# Mutating a minibinder against a carboxypeptidase regulatory-like domain-containing protein

The target is a carboxypeptidase regulatory-like domain-containing protein from Planctomycetota.

Target sequence, possibly a single domain: MKRMILGLALLVMTAAGCGPDLSHLPKTVTAEGTVTLDGKPIENATVVAIADQGEYSARGVTDATGKYSLQAFEEKKGAVPGSYRVQVNKTVLTESGGGEDENSIGSVNVQYGLPKKYAAVSTSGLTLVIPDQDKSDLNFELKSN

Starting binder sequence: MSEKERFEVIKEVFQKFVGKPPPNLSFDISFALKTGNFDIFRAYFGDEEEFVEFLREVRRRLRKLQQ

Computed backbone of the complex, before any changes:
Amino acid sequence: MKRMILGLALLVMTAAGCGPDLSHLPKTVTAEGTVTLDGKPIENATVVAIADQGEYSARGVTDATGKYSLQAFEEKKGAVPGSYRVQVNKTVLTESGGGEDENSIGSVNVQYGLPKKYAAVSTSGLTLVIPDQDKSDLNFELKSN
Amino acid sequence: MSEKERFEVIKEVFQKFVGKPPPNLSFDISFALKTGNFDIFRAYFGDEEEFVEFLREVRRRLRKLQQ
């Protein structure tokens, strides 16, 4: 931890002379679970959890069994305990056509591999509470209705 | 073109659209570059249209780097 982590400065992003971050990343815990759609595991779905308080996010991508593991920081595993609003995406970003006058740049399309409502925290209706302990049963059972 | 240049382009474009970047934006950018998965950014935008505009600008800027 000695590299990027200098503990003394945790309250002092105002400590102009330090330069290192607060040297303490927030505590994280293992936060894992599965994603299903109509009972079927969904591979390659991106789970993003946005904290209700603070500015932290955590993300994970489901594997072939529908399992994901949230990670908030590149430097360590897990997510910060707290309450989250969640989105689950499985989208394909494509360029449509792209006539000569557009050069393909202005024609990005989104195609949804899951019901569109899950694609944004504002519409998904999905929430998550990550307790201050490791959890592997944080499951999302999505419905195609 | 180098991965660092692409990283900076995505960062610059993101900051034009989102006034307060999340603390771990660097991780999200690195993840997107490594995986090609830009879904991770969707959560930071209020609507799909704004997210698509972000993606369009990123692609435009990255193509210019290939020149």
């Amino acid at each position: 931890m000695k590299r990027m982590i200098l503990g003394l400065a945790l309250l002092v992003m105002t400590a102009a002379g330090c330069g290192p971050d607060l040297s303490h990343l927030p505590k994280t815990v293992t936060a894992e679970g599965t994603v299903t759609l109509d009972g079927k595991p969904i591979e390659n779905a991106t789970v993003v959890a946005i904290a209700d308080q603070g500015e932290y996010s955590a993300r994970g991508v489901t594997d072939a069994t529908g399992k994901y593991s949230l990670q908030a920081f590149e430097e360590k595993k897990g997510a910060v305990p707290g309450s989250y609003r969640v989105q689950v995406n499985k989208t394909v970003l494509t360029e449509s056509g792209g006539g000569e006058d557009e050069n393909s740049i202005g024609s990005v399309n989104v195609q949804y591999g899951l019901p569109k409502k899950y694609a944004a925290v504002s519409t998904s209706g999905l929430t998550l509470v990550i307790p201050d302990q490791d959890k592997s049963d944080l499951n999302f059972e999505l419905k195609s209705n | 073109m180098s991965e660092k240049e692409r990283f900076e382009v995505i960062k610059e474009v993101f900051q034009k659209f989102v006034g307060k970047p999340p603390p771990n934006l660097s991780f999200d950018i690195s993840f997107a570059l490594k995986t090609g998965n830009f879904d991770i950014f969707r959560a930071y935008f209020g609507d799909e249209e704004e997210f698509v505009e972000f993606l369009r600008e990123v692609r435009r800027r990255l193509r210019k780097l290939q020149q």

All structures and outcomes described here are computed predictions, and none has been measured in an experiment.

## Step 1: K20Y

K20Y leaves predicted binding about the same. Position 20 lies in a binder loop, where neither lysine nor tyrosine keeps in contact with the target, so the new aromatic ring has no partner. The starting sequence remains the best design so far.

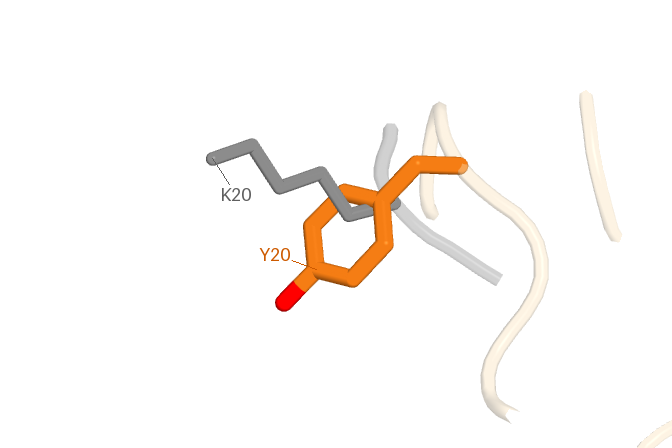
K20Y with the old binder laid onto the new pose, the old side chain gray and the new one orange; target residues, otherwise blue, are too distant to appear. In every panel, a dashed line is a polar contact in that particular model; the text follows the consensus of the predictions, so the two can differ.

## Step 2: R42W

R42W, in the binder's third helix, makes no appreciable difference to predicted binding. The arginine only grazes target Q87, N89, A119 and A120, whereas the tryptophan rests against N89 and Y112. Elsewhere, binder R63 loses its salt bridge to target E95, which may cancel the added packing. R42 stays.

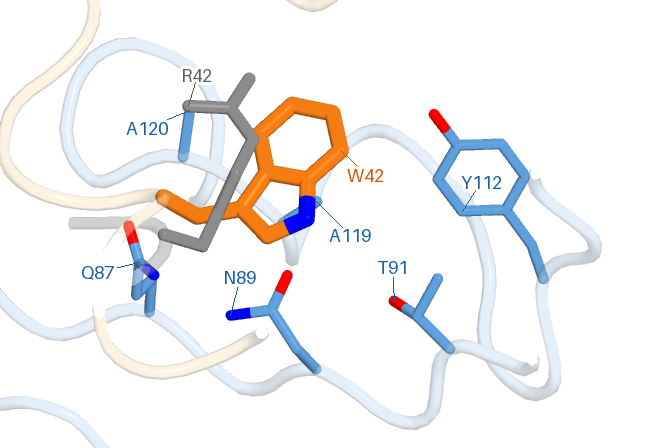
R42W among target Q87, N89, Y112, A119 and A120.

## Step 3: D39T

Predicted binding holds steady with D39T, also in the third helix. The aspartate lies against target T46, N89 and T91, and hydrogen-bonds to both the side chain and backbone of T91. Threonine gives up those bonds but touches T91 and L93, so nonpolar contact may compensate in this design. The mutation is not kept.

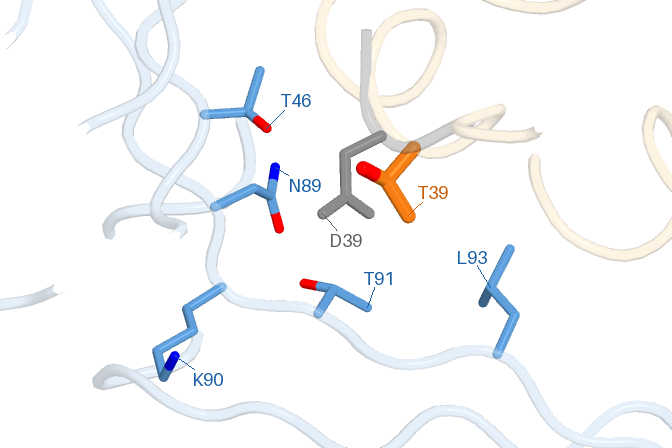
D39T beside target T46, N89, T91 and L93.

## Step 4: I40F

I40F is predicted to neither strengthen nor weaken binding. From the third helix, isoleucine meets target R59, and the larger phenylalanine also reaches T46 and V61. Binder V52 gains contact with target V108 as well. Touching more residues does not necessarily improve a design, and I40 stays.

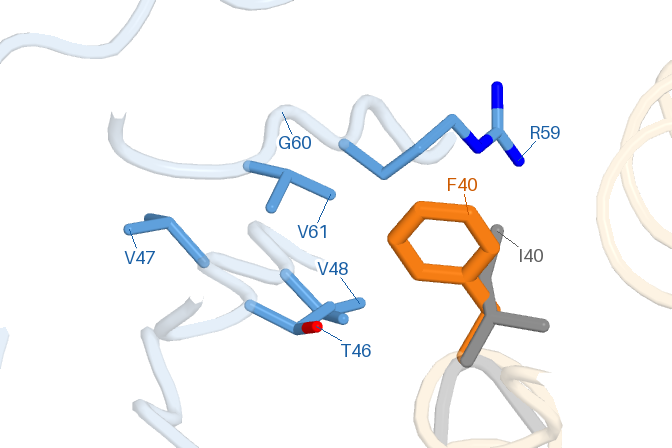
I40F near target T46, V48, R59 and V61.

## Step 5: F27K

F27K, in the second helix, is predicted to weaken binding. The phenylalanine nestles against target R59 and the loop from Q71 to E74. With lysine, the binder cannot be placed reliably, so its new contacts are unknown. A flexible, charged chain is probably a poor substitute for a broad ring here, even with acidic E74 nearby. F27 is retained.

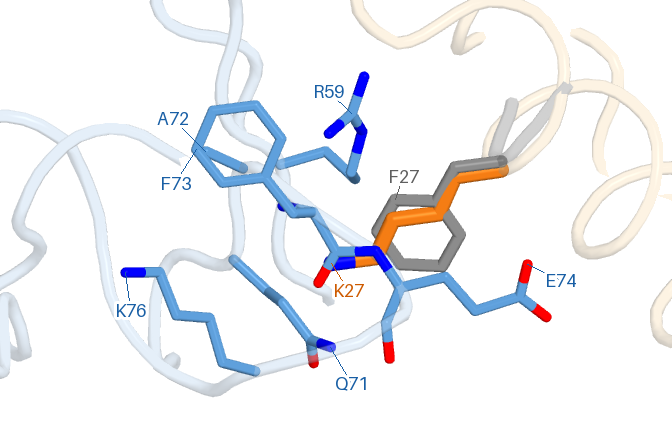
F27K laid onto the earlier design's pose, with target R59, Q71, A72, F73 and E74.

## Step 6: N24D and V52E

Together, N24D and V52E are predicted to strengthen binding greatly. In a binder loop, N24 hydrogen-bonds to the side chain of target S57 and the backbones of S57 and A72. Aspartate keeps the side-chain bond and trades the backbone bonds for a salt bridge to target R59, whose positive charge suits an acid. In the fourth helix, V52 only skims target V108 and V110, while the longer glutamate lies along V110 and Y112 and hydrogen-bonds to the tyrosine.

Other contacts adjust too. Binder D39 gains a hydrogen bond to target N89, for example, and binder P23 loses touch with target E55. This step alone cannot divide the credit between the mutations. Both are carried forward in the new best design so far.

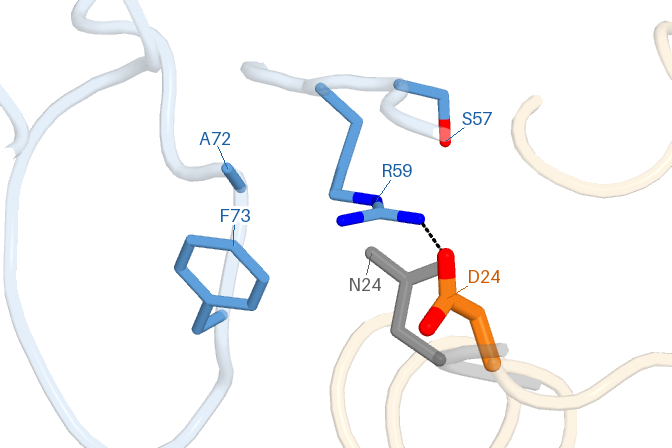
N24D with target S57, R59, A72 and F73.

## Step 7: P23K

P23K is predicted to strengthen binding. The proline in this binder loop now has no lasting contact with the target, whereas lysine hydrogen-bonds to the backbone of target E55. Proline has no hydrogen-bond donor, so the new bond plausibly explains the gain, though a less constrained loop could also help. K23 joins the best design so far.

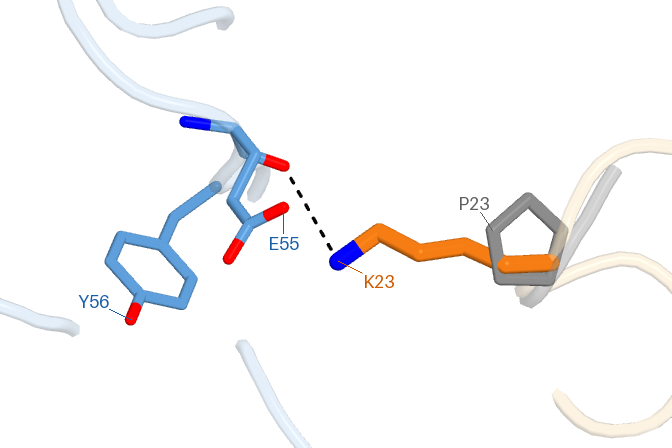
P23K next to target E55 and Y56.

## Step 8: F27L and E52A

Combining F27L with E52A is predicted to weaken binding sharply. Leucine still meets target R59, F73 and E74 but no longer reaches Q71. Alanine keeps target V110 while losing both the packing and the hydrogen bond with Y112. Binder F31 also slips away from target G60 and V61. Both smaller side chains seem to fall short of their partners, but neither can be blamed alone. The pair is dropped.

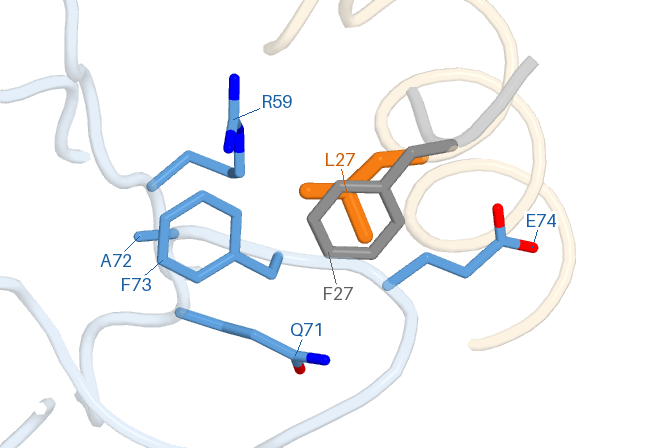
F27L with target R59, Q71, F73 and E74.

## Step 9: N37W and I40Q

A large weakening of binding is predicted for N37W with I40Q. Binder N37, in the loop before the third helix, hydrogen-bonds to target T46 and the backbone of N44, and touches V61. Binder I40 sits against target T46 and R59. The variant has no dependable modelled position on the target. Tryptophan may be too bulky for a small polar site, and glutamine may spoil nonpolar packing, but their effects cannot be separated. Neither is kept.

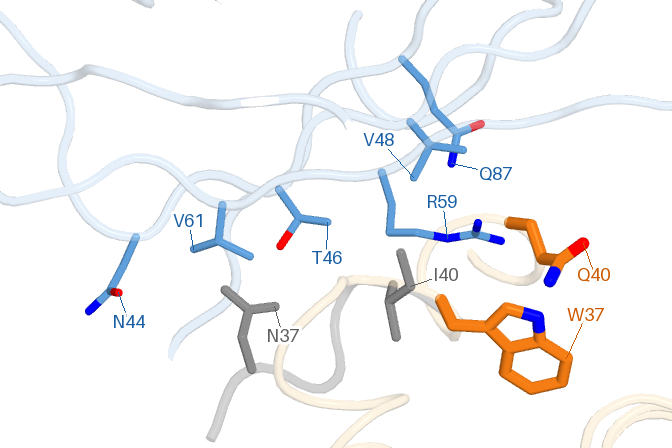
N37W and I40Q laid onto the earlier design's pose, with target N44, T46, R59 and V61.

## Step 10: E3D

E3D has essentially no effect on predicted binding. It shortens an acidic side chain in the first helix, and neither version engages the target. Binder R60 loses contact with target I105 at no evident cost. E3 stays.

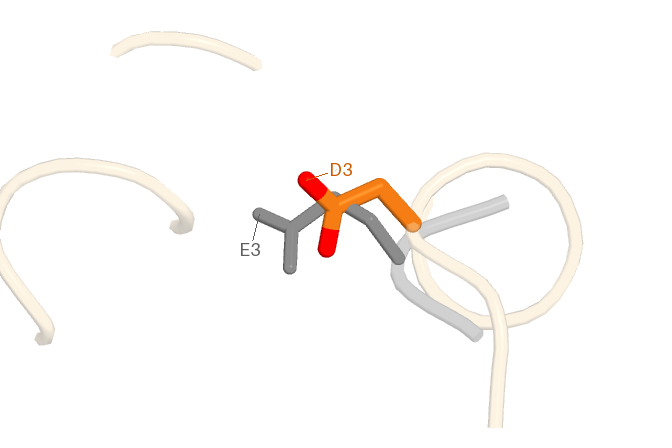
E3D, with no target residue near enough to draw.

## Step 11: K64R

With K64R, near the end of the fourth helix, predicted binding is about unchanged. Lysine forms a salt bridge with target E102, while arginine loses it and merely brushes I105. That bridge therefore seems to contribute little, as is common for charge pairs exposed to water. The mutation is not kept.

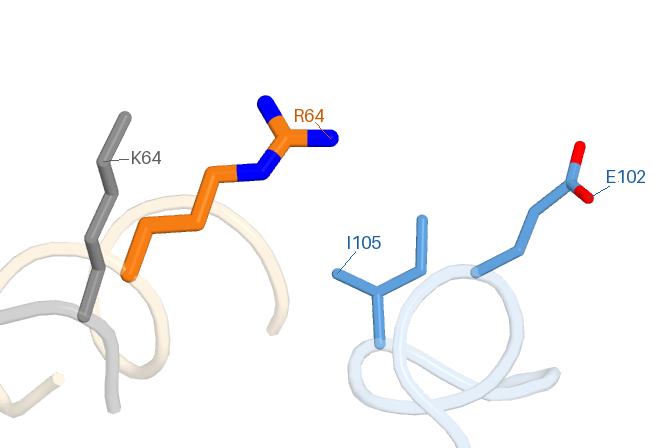
K64R near target E102 and I105.

## Step 12: E52V

E52V, which restores the starting residue, is predicted to weaken binding. Valine touches target V110 but loses the glutamate's contact and hydrogen bond with Y112, and binder L55 parts from target V110. Binder E48 takes up the bond to Y112, apparently without making good the loss.

This reversal isolates one half of step 6 and supports a contribution from E52, which stays. It does not establish what N24D does alone.

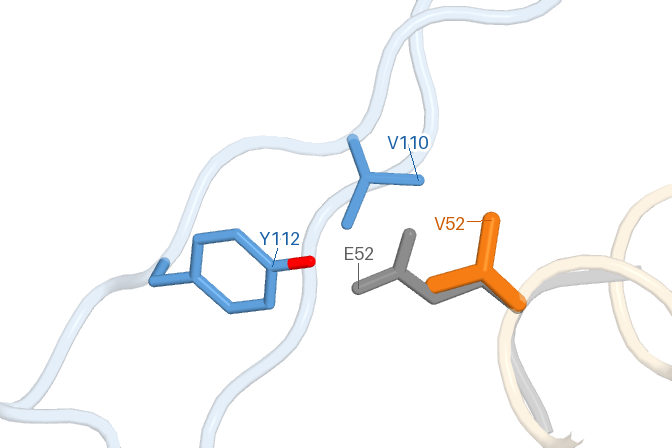
E52V beside target V110 and Y112.

## Step 13: R60F

R60F leaves predicted binding where it was. In the fourth helix, arginine contacts target I105, and phenylalanine spreads across N103, S104 and I105. As in step 11, altering contacts with this stretch of the target makes little difference, which suggests that it is peripheral. R60 stays.

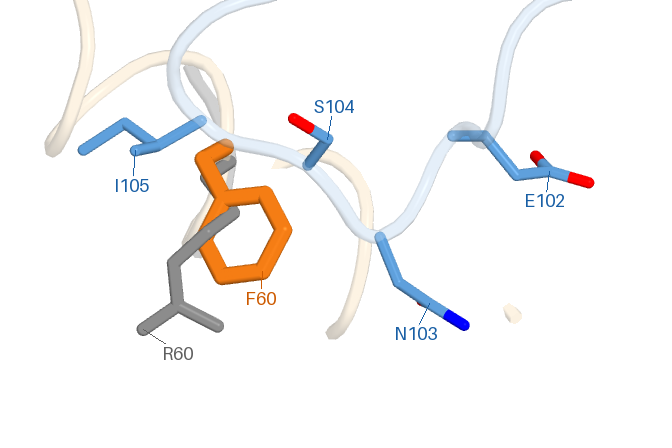
R60F with target E102, N103, S104 and I105.

## Step 14: D39Y

D39Y is predicted to weaken binding severely. The aspartate fits against target T46, N89, K90 and T91, hydrogen-bonding to N89 and T91. Tyrosine instead makes a backbone hydrogen bond with target Q87, bonds to Y112, and touches T91 and A119.

The binder shifts on the target, and its K23 and N37 lose their bonds to the backbones of target E55 and N44, respectively. The ring probably cannot fit where the aspartate sits, so its new contacts come at the expense of the wider interface. D39 is retained.

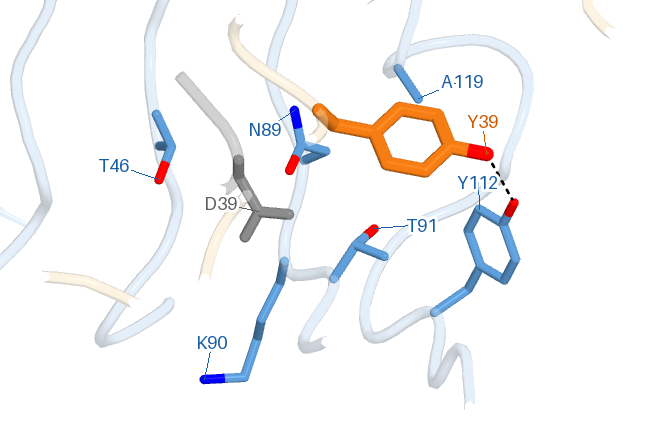
D39Y among target T46, N89, T91, Y112 and A119.

## Step 15: E57Q

No real change in binding is predicted for E57Q. This fourth-helix glutamate has only a glancing contact with target I105, and glutamine has none that persists. The charge appears to matter little here, and the mutation is not kept.

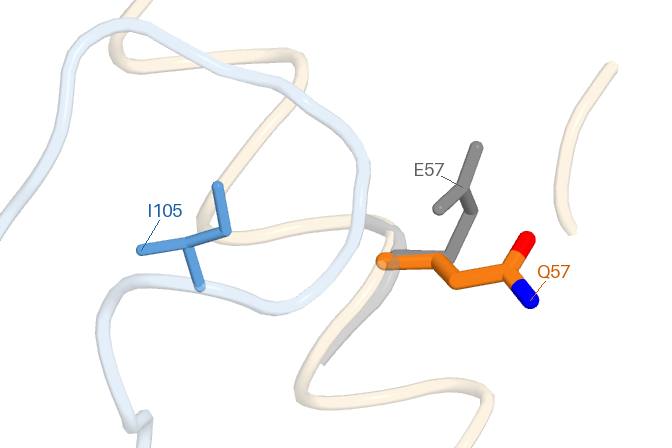
E57Q near target I105.

## Step 16: A43Q

A43Q, in the third helix, is predicted to strengthen binding. Alanine scarcely reaches target V48, I50 and Q87, while glutamine settles against V48. Its longer chain may fill a gap over the target's strands, since it shows no new hydrogen bond. Binder R42 and R59 gain contact with target A119 and V108, respectively, while binder D39 and R60 lose target T46 and I105. Q43 becomes part of the best design so far.

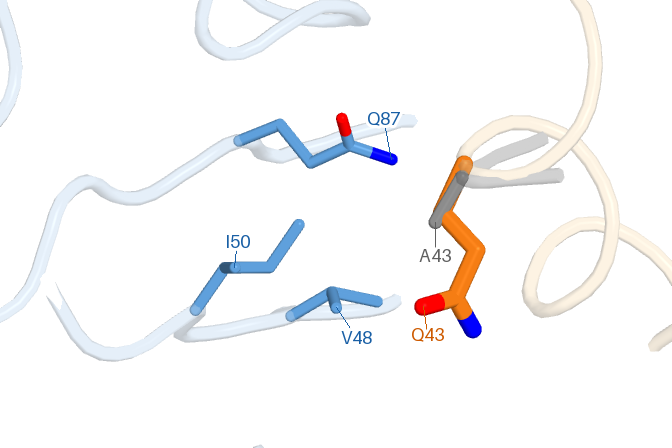
A43Q with target V48, I50 and Q87.

## Step 17: K11L and L33I

K11L and L33I together are neutral for predicted binding. They lie in the first and second helices, and neither position holds a contact with the target before or after mutation. Neither change is carried forward.

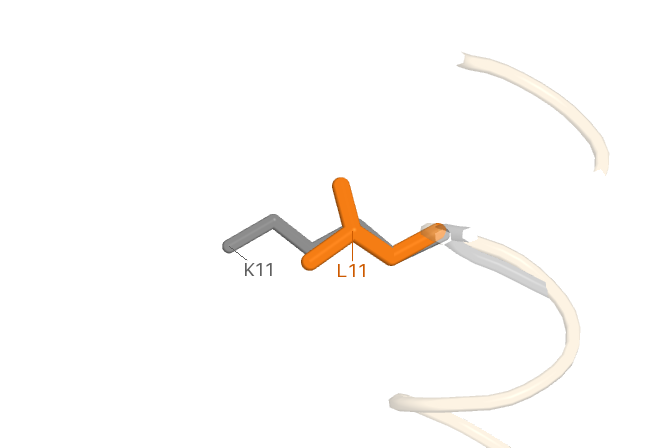
K11L, with no target residue within drawing range.

## Step 18: D39T

D39T, now made in the best design so far, is predicted to weaken binding greatly. The aspartate contacts target N89, K90 and T91 and hydrogen-bonds to the side chain and backbone of T91. Threonine touches T46 and N89 but loses those bonds. Binder R42 also loses target A119, and a new bond from binder S30 to target E74 does not appear to compensate.

The same mutation is neutral in step 3, where threonine meets target T91 and L93. Perhaps the mutations adopted since then leave less freedom to find that arrangement, although the contacts do not fully explain the difference. A result in one background need not transfer to another. D39 stays.

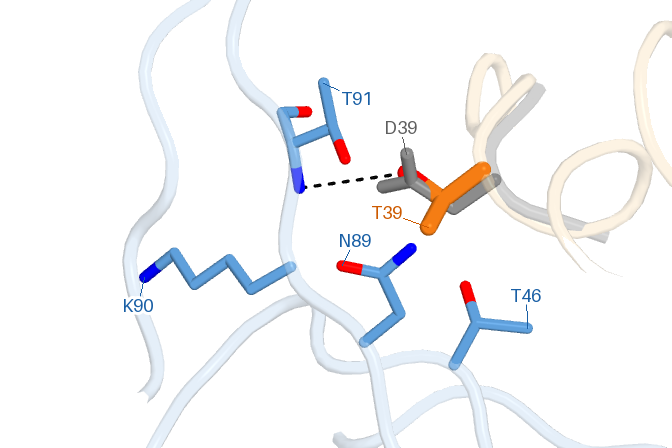
D39T beside target T46, N89, K90 and T91.

## The final design: P23K, N24D, A43Q and V52E

The best design overall is the one from step 16. It has a confidently modelled interface and is predicted to bind far more strongly than the starting design.

Final binder sequence: MSEKERFEVIKEVFQKFVGKPPKDLSFDISFALKTGNFDIFRQYFGDEEEFEEFLREVRRRLRKLQQ

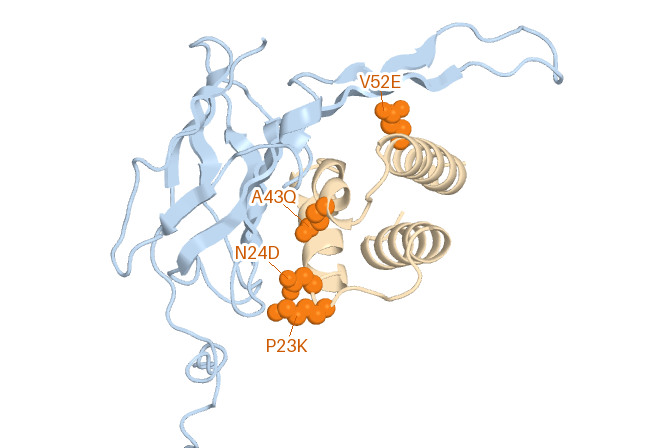
The whole final complex, with the target pale blue, the binder pale orange and the side chains that differ from the start as orange spheres.

## What this target wants from a binder

Around target R59, the predictions favor acids alongside aromatic rings. Binder D24 and D28 form salt bridges with it, while binder F27 and F31 lie against it, F27 also covering target Q71, F73 and E74. Nearby, lysine is preferred to proline at binder position 23, where it can bond to the backbone of target E55.

Across the target's strands, the favored design has compact hydrogen-bonding side chains at binder positions 37 and 39: asparagine facing target N44 and T46, and aspartate facing target T91. Binder position 40 accepts either nonpolar residue tried, isoleucine or phenylalanine, at least in the starting design. Longer polar side chains are favored at binder positions 43 and 52, with glutamine reaching target V48 and glutamate bonding to target Y112.

The predictions argue against lysine at binder position 27, valine at 52, tyrosine at 39 and, in the improved design, threonine at 39. They also disfavor the pairs F27L with E52A and N37W with I40Q. The mutations tried away from the interface, or facing target E102 to I105, offer no predicted gain.